# Mutating a helical minibinder against a globin-sensor domain

The surface this binder covers is mostly helical, with a short loop along one edge. It mixes hydrophobic side chains with serines, a histidine and charges of both signs, and it belongs to a globin-sensor domain-containing protein from Alphaproteobacteria. All structures and binding outcomes here are computed; none of the binders has been made or assayed.

Target sequence: MQAENWAKIHDLAEFIELSSADLDNIRHAWRILSPLIPSILNEFYDNRIMSDEKWRLKEIDVEGLKGKQESYWALLFSGVLDDVYRSHARSIAVKHHRYGVTMTDYIASYGWFLNAFEKRLQSAVLPAAERASMMASIRRMVFLDMTIAASTYYIVYID

Starting binder, 64 residues: MSLEELLDEARAKDRAVVLRLLAKIYPDGGPDAKALAERVKQMNAEEFDDFVFANYGDLKRRAQ

Predicted starting complex, target first:
Amino acid sequence: MQAENWAKIHDLAEFIELSSADLDNIRHAWRILSPLIPSILNEFYDNRIMSDEKWRLKEIDVEGLKGKQESYWALLFSGVLDDVYRSHARSIAVKHHRYGVTMTDYIASYGWFLNAFEKRLQSAVLPAAERASMMASIRRMVFLDMTIAASTYYIVYID
Amino acid sequence: MSLEELLDEARAKDRAVVLRLLAKIYPDGGPDAKALAERVKQMNAEEFDDFVFANYGDLKRRAQ
């Protein structure tokens, strides 16, 4: 079974060109984004509840999910993208699958957050080149996380 | 081995990593550090996942 093409998280990071400089950039970006994460999450879940009858019909602890997702973003922006991170990224992807989140919804959600992060960085007082560099690093980080999620969904599907 | 069993095995390894980081951060131990280490040992899967999400990045940074 070829369930894992990326035996170590560092091989995946190397392939997508996520460097130590990128990790520094996402840590710096977190100082700007972390106080804004609650409002970003409020906006995200408010839109999902209004637009997705499946969410309205389920008894879902949205406030609990916001808290867990805030913690997860904090982990990701910490730039500690090692094998401990990877195993727990897999665990959260399994939970999303169990909630009935399709891979399509998952990918769309990552895109939504990328746009939300970029909007907030555009409003921050910092040089345009630094903002662009941070956003590029965030994009690489998100694609690393999304690759783990996609790999996990494939394993669950063929199981 | 099932996906659940693979995740449980990874958690066992990751629990050891977390405990090693705590020992580096608090070399003298102390009651709060000992209580936290014991709590980490006793956490179920959901509690440990939540703990890692909330704390692992900080623990790695502080253990450097």

The binder meets the target with its helices 1 and 3. Helix 1 runs along the target from V84 to R98, while helix 3 reaches the target's K68, L75 and H88 and the loop bearing V80 and D82. Every mutation is in the binder, and each trial is compared with the parent sequence, meaning the best design so far.

## Trial 1: D14H

D14H reduces predicted binding. In the parent, this helix 1 aspartate lies against the target's V84 and H88 and hydrogen-bonds to its S87. Histidine rests against target D83 and V84 instead, and the binder's V17 also loses touch with V84. Giving up the hydrogen bond with no polar contact in return is a likely cost.

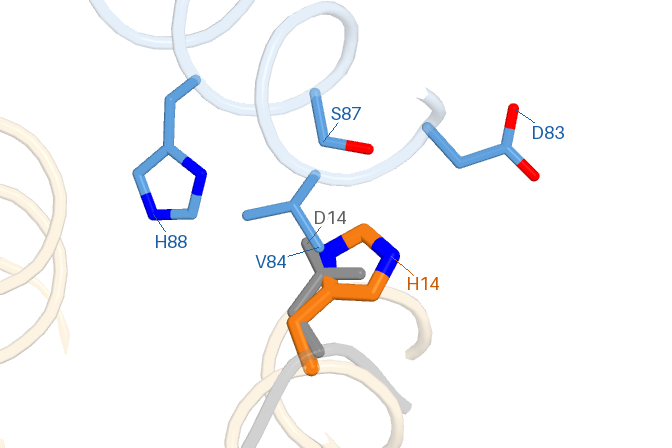
D14H beside target D83, V84, S87 and H88, with the old side chain in gray, the new one in orange and target residues in blue. In every panel, a dashed line is a polar contact in that particular model; only those that persist from model to model count as bonds in the text.

## Trial 2: D14I

With D14I, the binder is much less likely to bind, by the model, and has no reliable placement on the target. Isoleucine might seem a match for target V84, but its side chain cannot hydrogen-bond to S87 as aspartate does. This partly polar spot may be a poor home for a branched hydrocarbon.

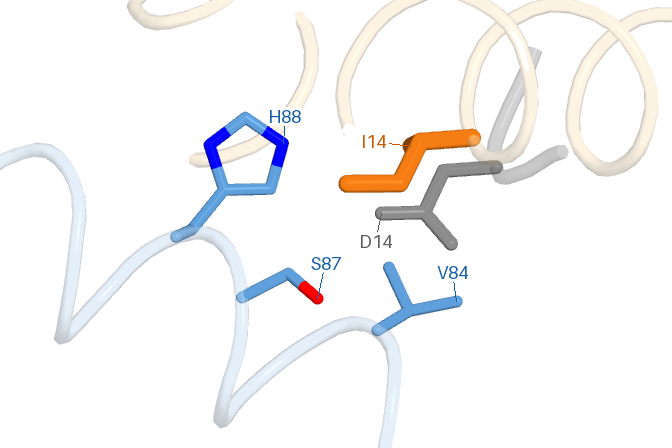
D14I with target V84, S87 and H88.

## Trial 3: Y56W

Y56W sharply reduces predicted binding. On helix 3, tyrosine sits among the target's L75, V80, D82 and V84 and hydrogen-bonds to D82. Tryptophan keeps all of these contacts, and the only loss is between binder V17 and target V84. The larger ring may nudge the helices out of position, but the contacts do not account for so large a drop.

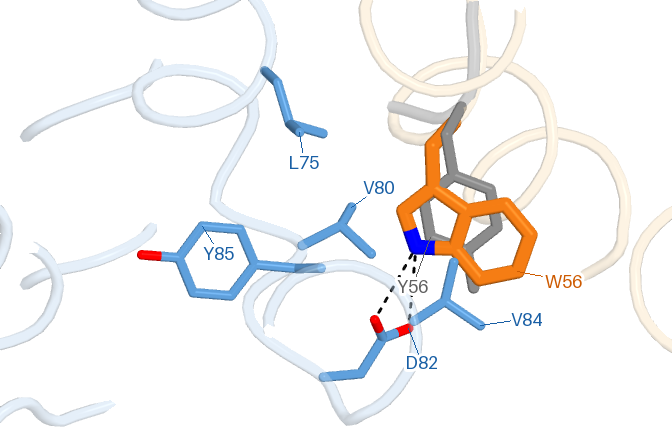
Y56W with target L75, V80, D82, V84 and Y85.

## Trial 4: A10D + D14H

Predicted binding is essentially unchanged by A10D + D14H, so the parent sequence stays. On helix 1, A10 only grazes target S87, whereas D10 presses against it and forms a hydrogen bond. H14 again lies by target D83 and V84, and binder F48 loses contact with target H88. Since D14H alone is detrimental, D10 appears to compensate, perhaps by taking over the bond to S87.

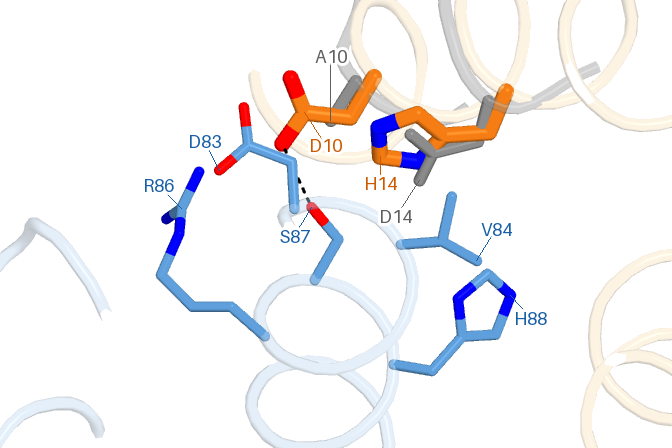
A10D + D14H with target D83, V84, R86, S87 and H88.

## Trial 5: D14P

Predicted binding falls steeply with D14P, and the model finds no dependable arrangement of the complex. Proline cannot reproduce the aspartate's hydrogen bond to target S87. It also lacks the backbone NH that a helix relies on, so it may distort helix 1 where it crosses target V84 and H88.

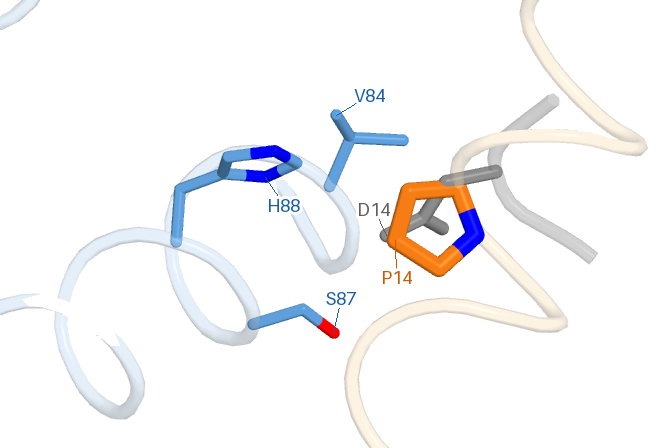
D14P with target V84, S87 and H88.

## Trial 6: L7I + F48Y

L7I + F48Y leaves the binder far less likely to bind, by the model. On helix 1, L7 brushes the target's S87, R90, S91 and V94, while I7 settles against S91. On helix 3, Y48 meets target H88 just as F48 does. Elsewhere, binder D14 loses target H88 and binder F53 loses target S71. The interface seems to shift, but neither mutation can be singled out as the cause.

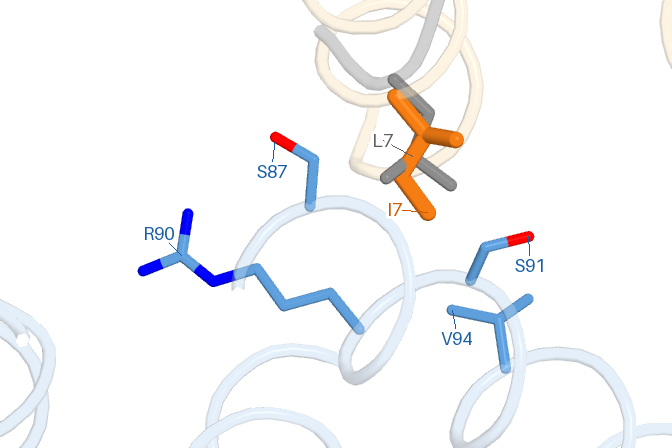
L7I with target S87, R90, S91 and V94.

## Trial 7: A10D

A10D alone makes no appreciable difference to predicted binding and is not carried forward. Where alanine hardly reaches target S87, aspartate contacts it and forms a salt bridge with target R90, which binder L7 now touches too. The charges are complementary, but an exposed salt bridge competes with water and may bring little net gain.

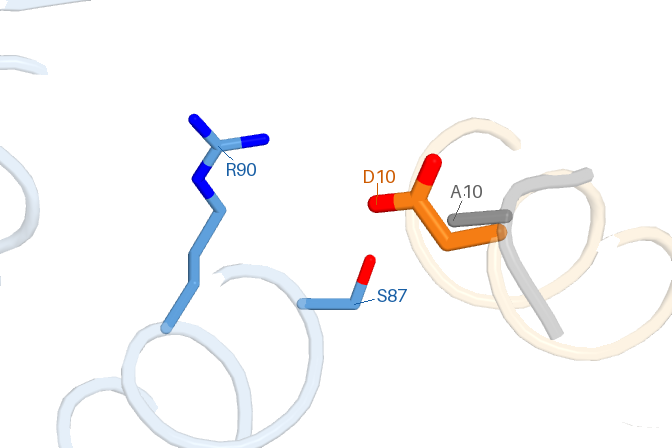
A10D with target S87 and R90.

## Trial 8: F53I + Y56S

F53I + Y56S greatly reduces predicted binding, leaving no trustworthy model of the complex. In the parent, F53 lies among the target's S71, Y72, L75, H88 and I92, and Y56 covers the neighboring patch around V80. Both helix 3 rings are removed at once. Serine is probably too short to reach target D82 or cover the hydrophobic patch, though the effects of the two mutations cannot be separated.

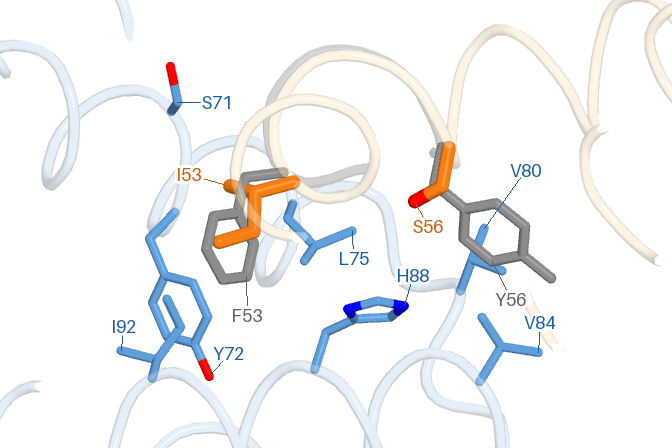
F53I + Y56S with target S71, Y72, L75, V80, V84, H88 and I92.

## Trial 9: A54T

A54T leaves predicted binding about where it is, and the parent sequence is retained. Alanine and threonine both make only glancing contact with target S71. This helix 3 position seems to lie at the rim of the interface, where the added hydroxyl finds no steady partner.

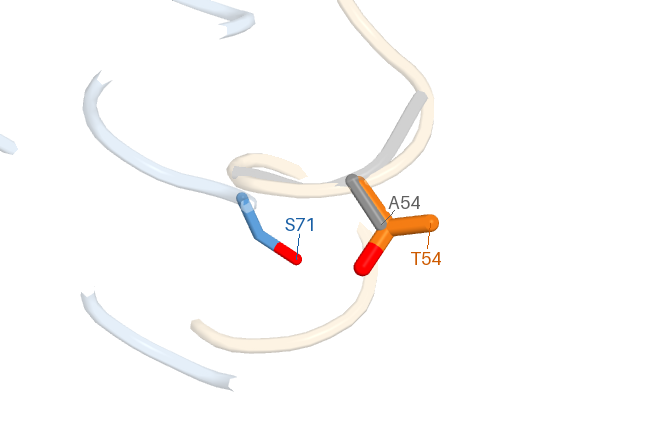
A54T with target S71.

## Trial 10: E4F + E46D

The binder is about as likely to bind with E4F + E46D, by the model, and neither mutation is kept. On helix 1, the salt bridge from E4 to target R98 gives way to a faint contact from phenylalanine. On helix 3, E46 pairs with target K68, whereas the shorter D46 pairs with target K95. Binder D14 and D49 also stop resting against target H88. These peripheral charge pairs may be adaptable, or the two effects may cancel.

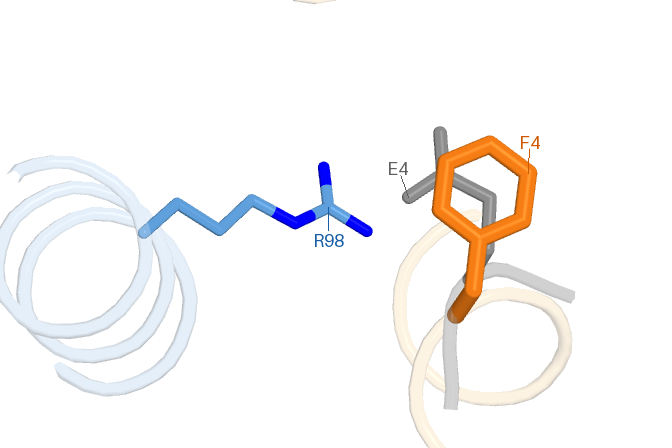
E4F with target R98.

## Trial 11: V52A + A54G

V52A + A54G causes a large drop in predicted binding, with no convincing position for the binder. In the parent, V52 leans on target H88 and A54 skims target S71. Alanine offers less surface to the histidine ring, and flexible glycine tends to destabilize a helix. Either could unsettle helix 3.

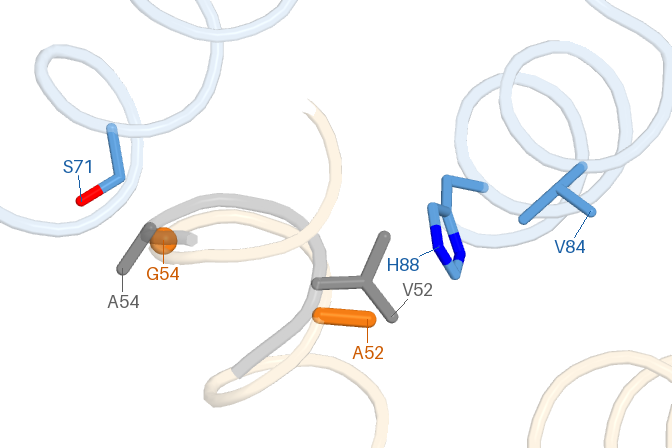
V52A + A54G with target S71, V84 and H88.

## Trial 12: Y56F

Y56F makes binding much less likely, by the model, which can no longer place the binder with confidence. Phenylalanine retains the ring that meets target L75, V80 and V84 but lacks the hydroxyl that bonds to D82. That bond is therefore probably important. Tryptophan keeps it and still fares badly, suggesting that the site needs the shape of tyrosine as well as its donor.

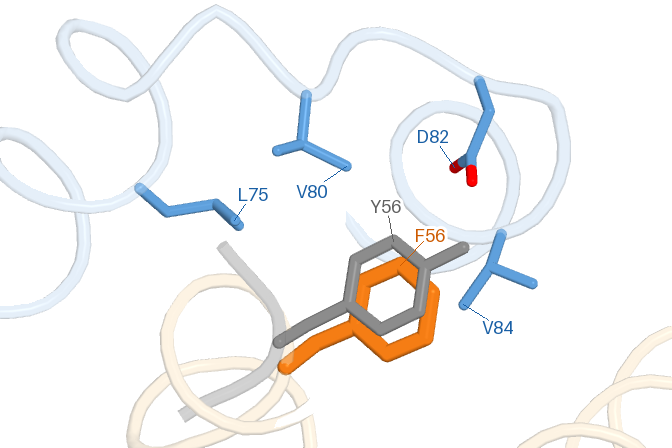
Y56F with target L75, V80, D82 and V84.

## Trial 13: D14H + F53A

D14H + F53A improves predicted binding, and this design becomes the parent sequence. H14 rests on target V84, without the aspartate's contacts to S87 and H88. Of the target residues surrounding F53 (S71, Y72, L75, H88 and I92), A53 touches only S71. Target H88 also loses its contact with binder F48 and its hydrogen bond from binder D49.

Because D14H alone reduces predicted binding, the gain points to F53A, at least in the presence of H14. The contacts, which mostly show losses, do not explain it. One possibility is that phenylalanine crowds this spot and alanine lets helix 3 sit more comfortably.

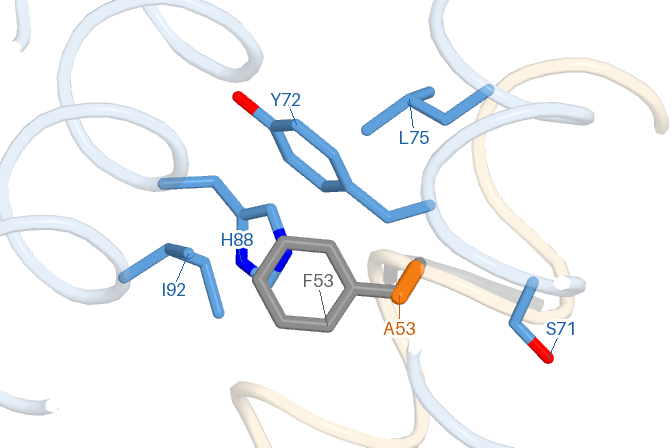
F53A with target S71, Y72, L75, H88 and I92.

## Trial 14: E4Q + L7F

Against the new parent, E4Q + L7F lowers predicted binding. Neutral Q4 loses the salt bridge to target R98 and only skims it. L7 rests on target S91 in this parent, and the larger F7 extends to target W6, R90 and V94 as well. Binder L3 trades target V94 for W6. The lost charge, a displaced start of helix 1, or both may outweigh the broader contact.

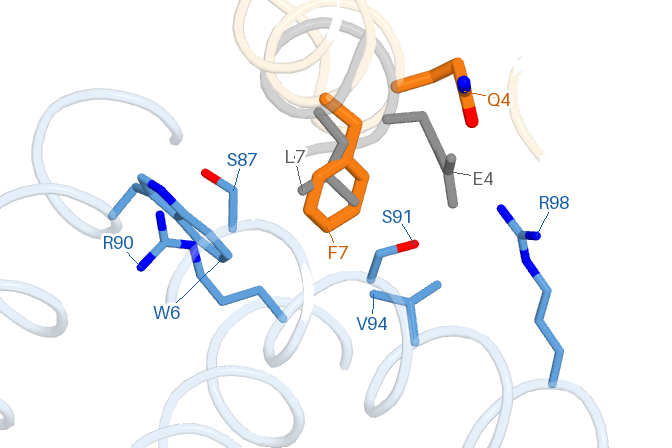
E4Q + L7F with target W6, S87, R90, S91, V94 and R98.

## Trial 15: E4D + D50N

Predicted binding is reduced by E4D + D50N. Though shorter than glutamate, D4 maintains the salt bridge to target R98. On helix 3, D50 pairs with target K68, but uncharged N50 makes only slight contact. The missing charge pair is a plausible cause, although neither mutation is tried alone.

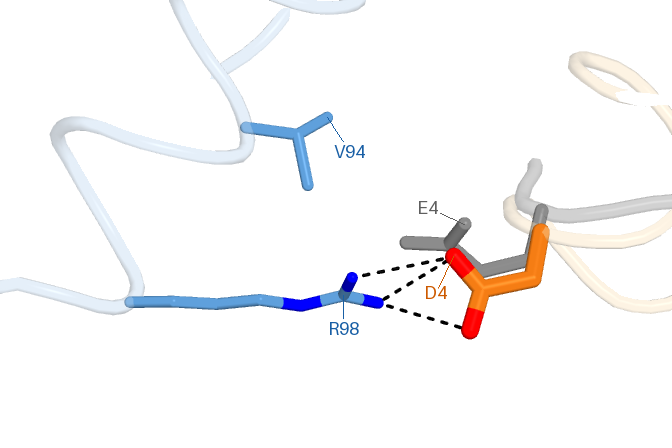
E4D with target V94 and R98.

## Trial 16: A10D

On the parent carrying H14 and A53, A10D improves predicted binding and is carried forward. Aspartate turns alanine's marginal contact with target S87 into a close one with a hydrogen bond. The same mutation is neutral in trial 7, where binder D14 already bonds to S87 in the parent. With H14 in place, that serine is free, so D10 probably fills a vacancy, as it seems to in trial 4.

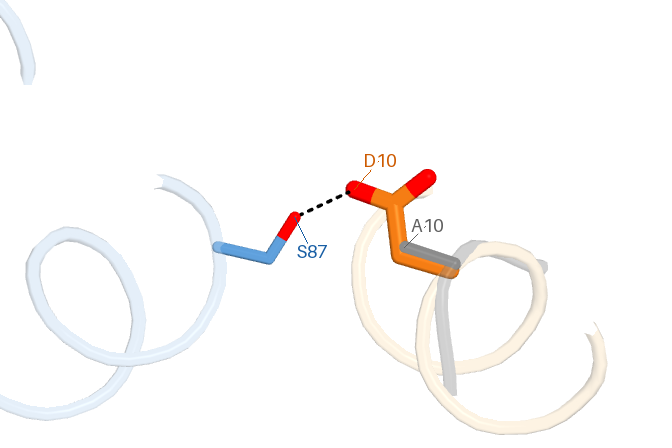
A10D with target S87.

## Trial 17: R11E

With R11E, the binder is far less likely to bind, by the model. R11 on helix 1 hydrogen-bonds to target S91, while glutamate finds no lasting partner. The binder also loses the E4 salt bridge to target R98, the L7 contact with S91 and the D10 bond to S87.

New interactions appear: binder L3 forms a backbone hydrogen bond with target D159, D10 pairs with target R90, and H14 bonds to target S87. This rearrangement suggests that the long, positive arginine helps hold helix 1 in register, which the shorter acid cannot do.

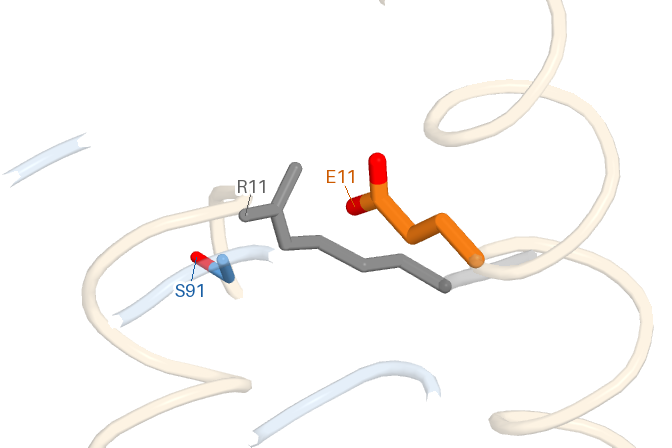
R11E with target S91.

## The resulting design

The best design comes from trial 16 and carries A10D + D14H + F53A. Its predicted binding is greatly improved over the starting binder, and its interface is modelled with confidence.

Final binder: MSLEELLDEDRAKHRAVVLRLLAKIYPDGGPDAKALAERVKQMNAEEFDDFVAANYGDLKRRAQ

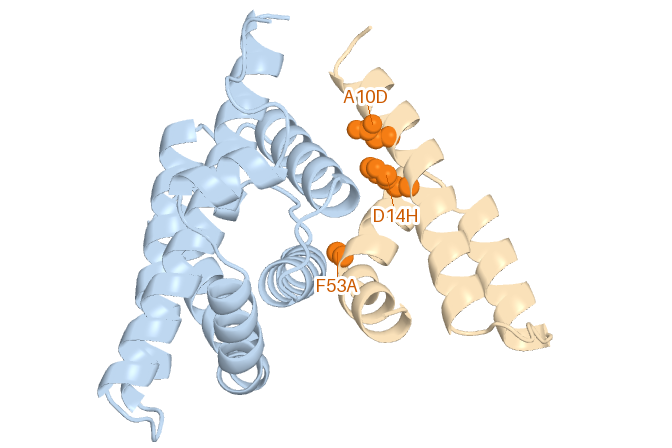
The final complex, with the target in pale blue, the binder in pale orange and the side chains that differ from the start as orange spheres.

## What this target wants from a binder

On helix 3, the predictions favor tyrosine at position 56, with its ring against target L75, V80 and V84 and its hydroxyl bonded to D82. They favor a small alanine at 53, at least alongside H14. Binder V52 contacts target V84 and H88 and is best retained, although it is only changed together with A54.

On helix 1, they favor arginine at 11 for target S91 and a hydrogen-bond partner for target S87, supplied by aspartate at 10 when position 14 is histidine. Binder L3 covers target V94 and I155, L7 meets S91, and V17 meets V84.

Around this core, the modelled binder answers the target's charges: E4 pairs with R98, E46 and D50 with K68, D49 with K95, and K60 with D82. The evidence for any one pair is weaker, and the bridge from position 4 can be lost without a net penalty when E46D accompanies it.

The predictions argue against phenylalanine or tryptophan at 56, isoleucine or proline at 14, and glutamate at 11. They also caution against adding bulk just to gain contacts, and against judging a mutation apart from its neighbors.